Engineer: The target is antibiotic biosynthesis monooxygenase from an Anaerolineae bacterium.

Target sequence: MIVIHVVVSIKPEYQAEFVSQEQKFMAAAQQMAGCRSFSLYKDVHQENTFAIYETWETSADFENYQQSDLFSQYRQSIGPMLMGEPTSNYYNAAPLTN

Starting minibinder: SRSNRPVLQSVEVEVDGKPVRVIFVLQPDGRVKVFTNDPKAGRVAEFLAREAEERGIEDDDLADLAERLREAFR

Analyst: Every structure and effect here is a computed prediction, with nothing measured in a lab.

Engineer: If L8→W and N37→L went into the binder, would the complex be more or less stable?

Analyst: Much less stable, by prediction. L8, on the binder's first strand, rests against target H5, Y53 and Y91, while loop residue N37 hydrogen-bonds to the backbone of target L40 and K42. The mutant has no reliable placement. Tryptophan may be too bulky, and leucine's side chain cannot hydrogen-bond, so either could be responsible.

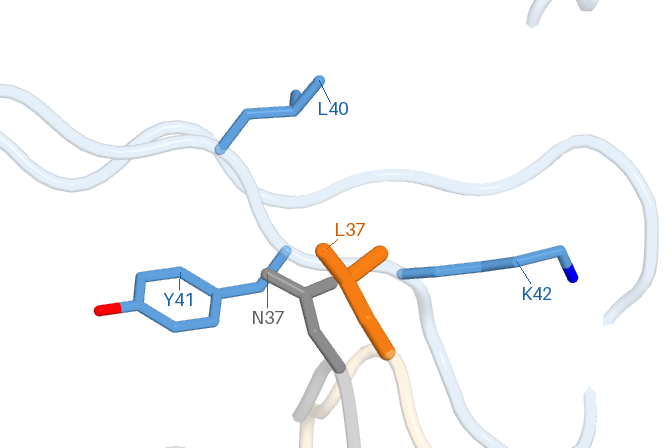
N37→L near target L40, Y41 and K42, with the old side chain gray, the new one orange and target residues blue. Throughout, dashed lines are the polar contacts of just the one model drawn; some don't hold up in repeat predictions, and the text doesn't count them.

Engineer: Suppose the starting design acquires R21→E and G42→S. Which way would binding move?

Analyst: Sharply downward, most likely, and the predicted docking becomes uncertain. Binder R21, on the second strand, lies against target Y41 and hydrogen-bonds to it; shorter, negative glutamate may do neither. Binder G42, in the first helix, only grazes target V44, though serine could crowd that spot.

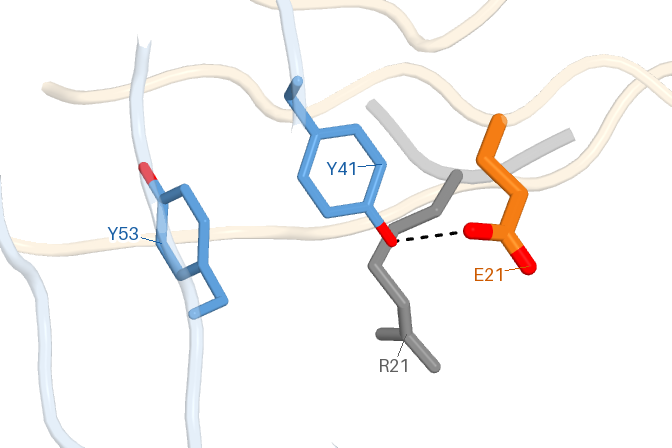
R21→E beside target Y41 and Y53.

Engineer: Tell me what R21→V with T36→R does to affinity.

Analyst: It greatly lowers predicted affinity, leaving no dependable binding arrangement. Valine cannot supply R21's hydrogen bond to target Y41. Binder T36, on the third strand, pairs backbone to backbone with target K42, and arginine might support that pairing less well than strand-favoring threonine.

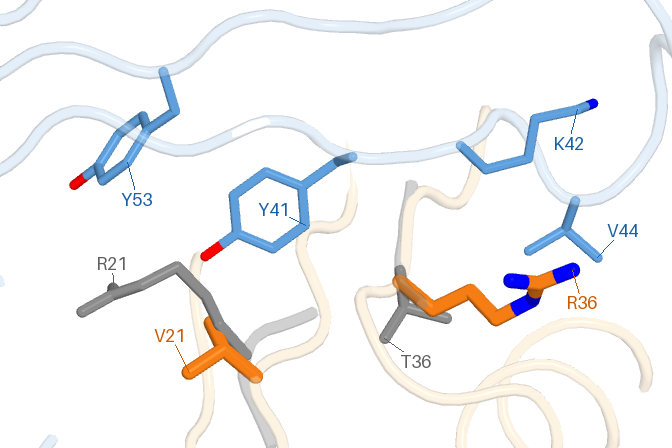
T36→R and R21→V with target Y41, K42, V44 and Y53.

Engineer: Is the mutant with E12→L and K33→R a stronger binder?

Analyst: Yes, it is predicted to be stronger and becomes the current lead. On the binder's third strand, K33 only brushes target D43 and Q46, whereas arginine forms a salt bridge with D43. That plausibly explains the gain. Position 12, on the first strand, makes no lasting contact either way, but an indirect contribution is possible.

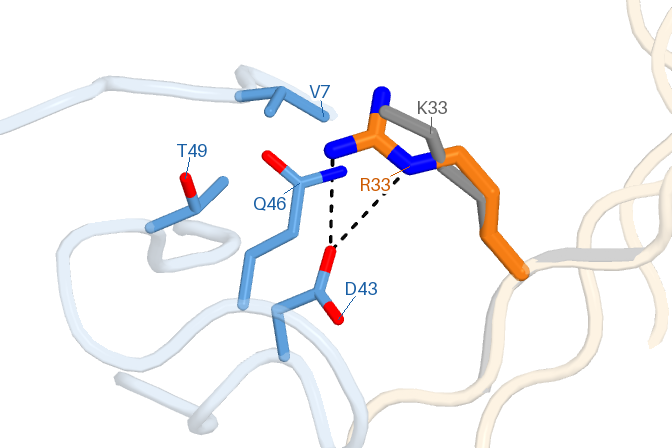
K33→R with target V7, D43, Q46 and T49.

Engineer: Would R5→L and N37→S make the current lead's complex more or less stable?

Analyst: Far less stable in the prediction. Binder loop residue R5 hydrogen-bonds to the backbone of target Y90, and leucine loses that contact. Serine at 37 gives up the bonds to target L40 and K42 and hardly reaches Y41. Although polar, it seems too short to stand in for asparagine.

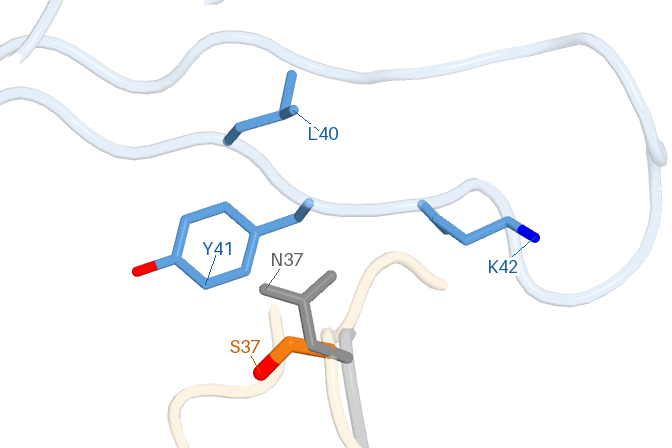
N37→S near target L40, Y41 and K42.

Engineer: Where would binding go with L8→I and F35→M?

Analyst: Steeply downward, the prediction says, with no trustworthy pose. F35, on the binder's third strand, nestles among target H5, V7, K42, D43, F50 and A51. Flexible methionine may fill that space less well than a flat ring. Isoleucine also reshapes position 8, so the cause is unresolved.

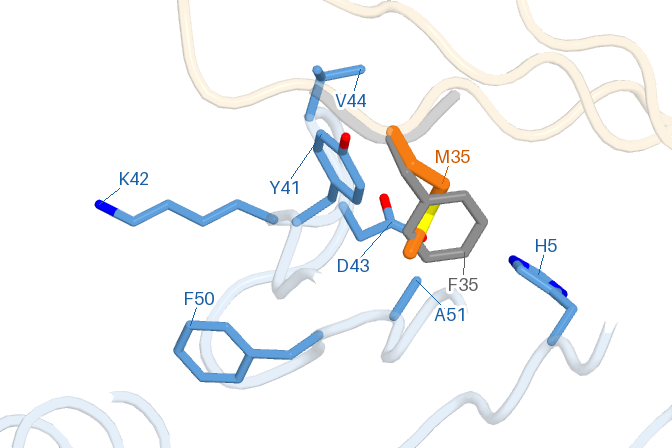
F35→M among target H5, Y41, K42, D43, V44, F50 and A51.

Engineer: What do E46→A and E67→R do to affinity?

Analyst: They raise predicted affinity, and both join the current lead. The contacts don't explain it. Position 46, in the binder's first helix, skims target V44 and H45 before and after, and 67, in the second helix, makes no persistent contact. Removing two negative charges might suit this acidic target.

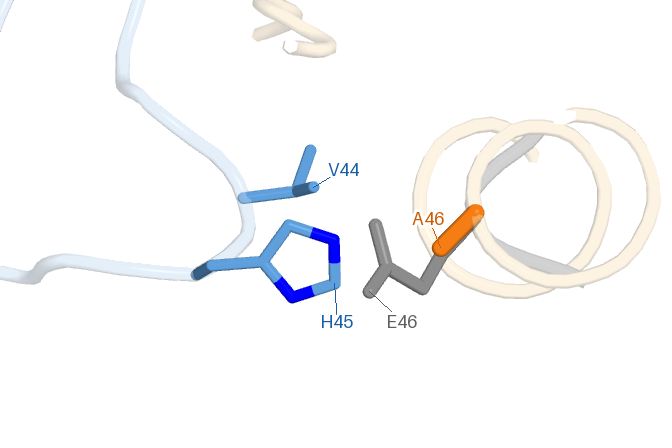
E46→A beside target V44 and H45.

Engineer: Does adding Q9→V and D29→S give a stronger binder?

Analyst: Yes, a stronger one by prediction, so both are kept. On the binder's first strand, Q9 scarcely meets target L96, while valine packs against it, a natural hydrophobic match. Binder A63 now meets L96 too, and binder R5 and S10 show hydrogen bonds to target Y90 and Y53, although L8 leaves Y53. Loop position 29 stays off the interface. Valine is the likelier contributor, but it isn't tested alone.

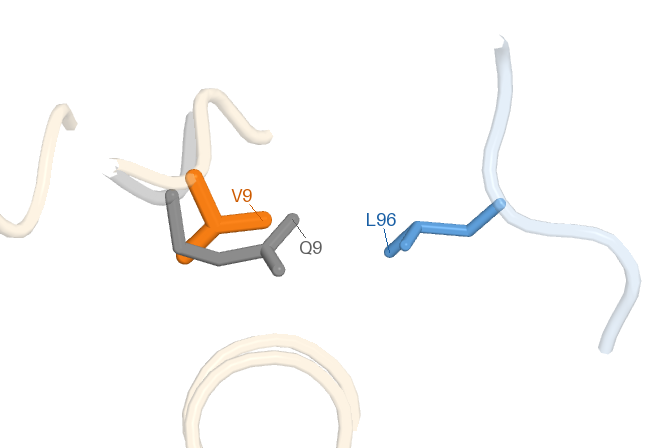
Q9→V next to target L96.

Engineer: With R5→L and T36→M, is the complex more or less stable?

Analyst: Much less stable, as modelled, and its geometry is uncertain. Leucine cannot reproduce arginine's bond to the target Y90 backbone. Methionine could in principle keep the backbone pairing with target K42, but it lacks threonine's strand-favoring branched shape.

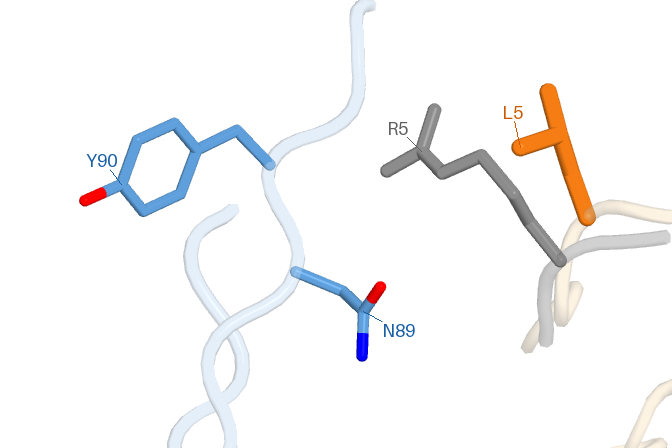
R5→L near target N89 and Y90, with the mutant laid onto the earlier design's pose.

Engineer: If the current lead takes R5→Y and S10→L, which way does binding move?

Analyst: A long way down, most likely. Tyrosine trades the bond to target Y90 for packing on Y91. Leucine at 10, on the first strand, still touches target Y53 but loses serine's hydrogen bond. Binder R21 also loses its bond to target Y41, and F35 leaves target H5, which binder V25 now touches. The new packing apparently doesn't repay those losses.

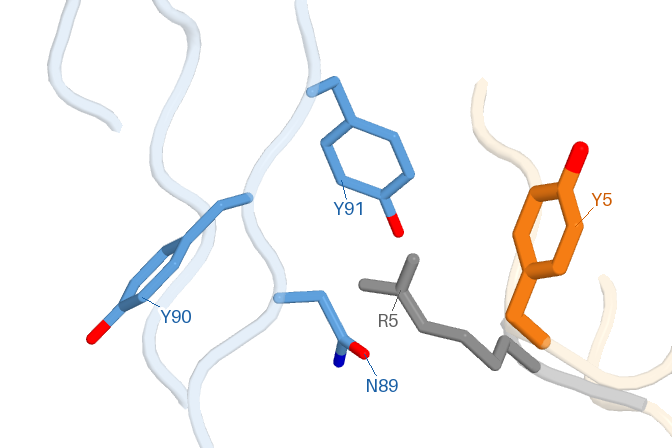
R5→Y with target N89, Y90 and Y91.

Engineer: How do R21→F and T36→L affect affinity?

Analyst: They lower predicted affinity greatly, and no clear pose emerges. Binder R21 lies against target Y41 and Y53; phenylalanine might pack there but cannot hydrogen-bond to Y41. Leucine may disturb the pairing with target K42. Positions 21 and 36 both look sensitive, though neither is changed alone.

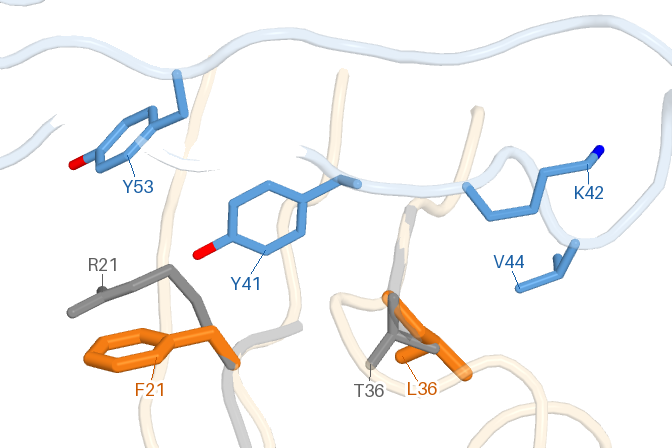
T36→L and R21→F with target Y41, K42, V44 and Y53.

Engineer: Is the V34→F, R67→S mutant stronger?

Analyst: No, it is predicted to be far weaker, without a settled placement. V34, on the binder's third strand, both pairs with the backbone of target V44 and packs against it. A large ring could push those strands apart. Binder R67 only grazes target N98, making it the lesser suspect.

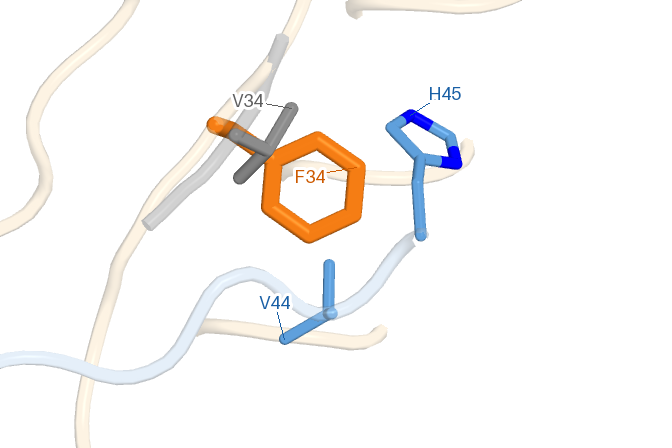
V34→F beside target V44 and H45.

Engineer: Would F35→M together with R67→H make the complex more or less stable?

Analyst: Far less stable, by prediction. Methionine keeps target V7, D43 and A51 but loses H5, K42 and F50, which suggests an underfilled pocket. Histidine drops the faint contact with target N98. A new hydrogen bond from binder R50 to target H45 doesn't compensate.

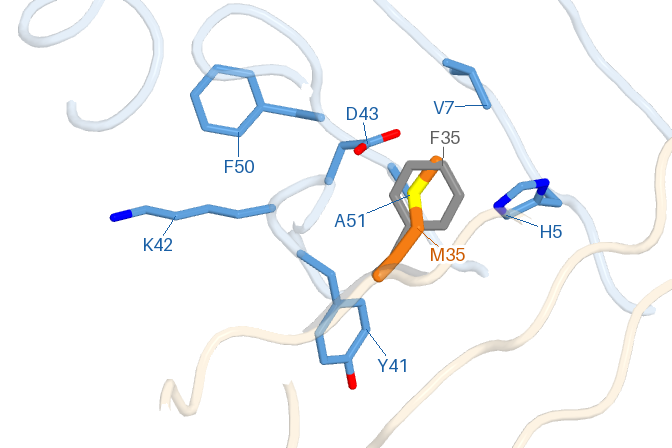
F35→M among target H5, V7, Y41, K42, D43, F50 and A51.

Engineer: Which direction does binding take with I23→F and V34→L?

Analyst: Sharply downward, most likely. Both keep their partners: position 23, on the second strand, meets target Y41 and Y53, and 34 still pairs with target V44. However, binder S10 loses Y53 altogether and R21 loses its bond to Y41. The larger side chains may be displacing their neighbors.

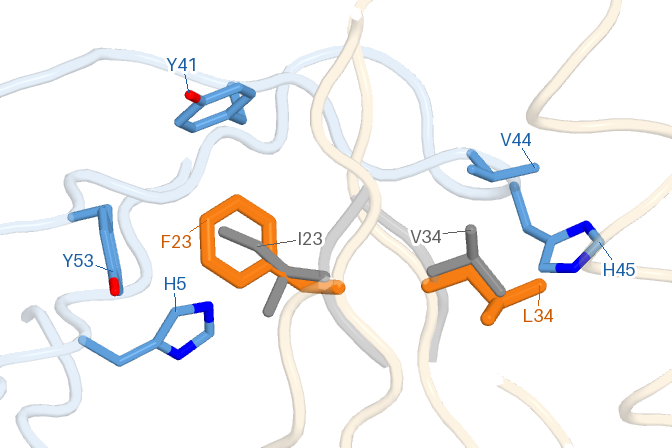
V34→L and I23→F with target H5, Y41, V44, H45 and Y53.

Engineer: Tell me what L8→I with R67→F does to affinity.

Analyst: It leaves predicted affinity about unchanged, so the current lead stays. Isoleucine packs on target H5 and Y91 as leucine does. Phenylalanine reaches target L96 without evident net benefit. This points toward F35→M as the trouble in the earlier mutant containing L8→I.

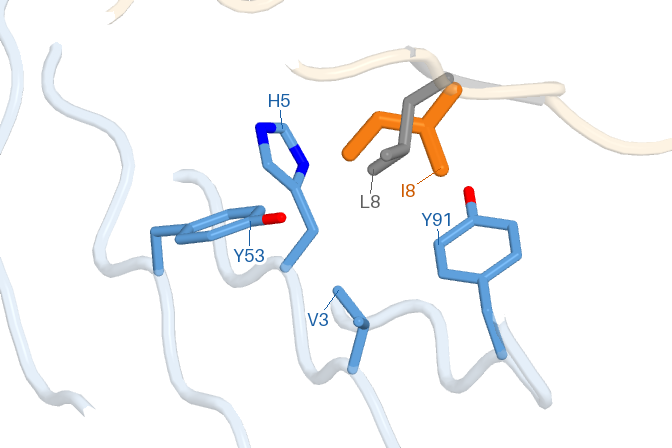
L8→I with target V3, H5, Y53 and Y91.

Engineer: Do S10→H and F35→L make a stronger binder?

Analyst: No, a much weaker one in the prediction. Histidine touches target Y53 without serine's hydrogen bond, and leucine retains only target K42, D43 and A51. Binder R33 gains packing on D43, but R21 and I23 leave Y53, and L8 leaves target Y91. Crowding at 10 and underfilling at 35 could both contribute.

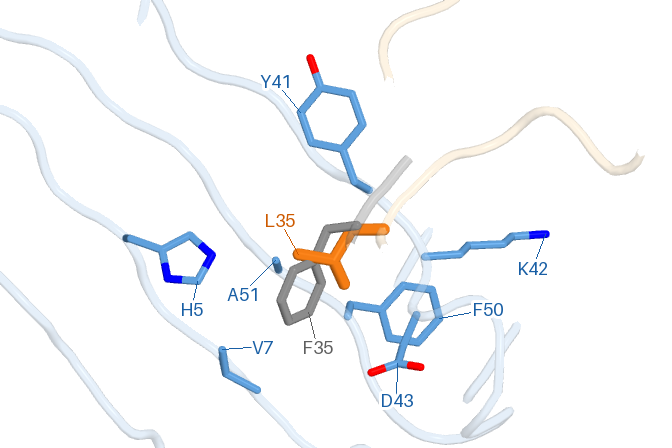
F35→L among target H5, V7, Y41, K42, D43, F50 and A51.

Engineer: If S10→I and R67→I went in, would the complex be more or less stable?

Analyst: Much less stable, as computed. Isoleucine at 10 touches target Y53 but cannot hydrogen-bond to it. Binder R21 and I23 lose Y53, and R21 loses its bond to target Y41. Position 67 gives up only a glancing contact, so extra bulk at 10 is the likelier cause.

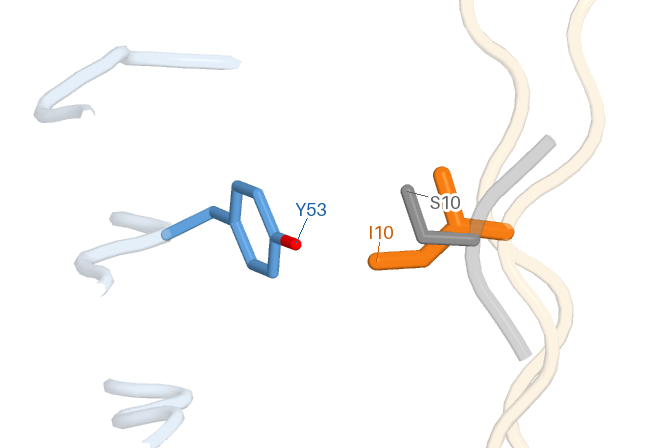
S10→I against target Y53.

Engineer: Which design is best overall?

Analyst: The one carrying Q9→V, E12→L, D29→S, K33→R, E46→A and E67→R. It is predicted to bind far better than the start, with a confidently modelled interface.

Final sequence: SRSNRPVLVSVLVEVDGKPVRVIFVLQPSGRVRVFTNDPKAGRVAAFLAREAEERGIEDDDLADLARRLREAFR

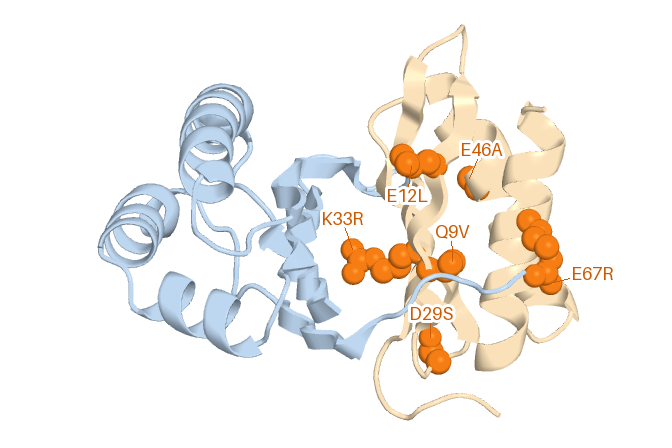
The whole final complex, with the target pale blue, the binder pale orange and side chains that differ from the start as orange spheres.

Engineer: What does this target want from a binder?

Analyst: The predictions favor a binder strand paired with target K42 and V44 through compact, branched V34 and T36. Between them, aromatic F35 fills the pocket, flanked by R33 bridging to target D43 and N37 bonding to the target backbone.

Around target Y41 and Y53, they favor small, polar S10, hydrogen-bonding R21 and moderately sized I23. Binder R5 and P6 hold the target's N89 to Y91 stretch, leucine or isoleucine at 8 covers target H5 and Y91, and V9 and A63 meet target L96.

They disfavor added bulk at 10, 23 and 34, losing the ring at 35, and hydrophobic substitutes for the hydrogen-bonding side chains at 5, 21 and 37. Because every mutant carries two replacements, these preferences remain inferences.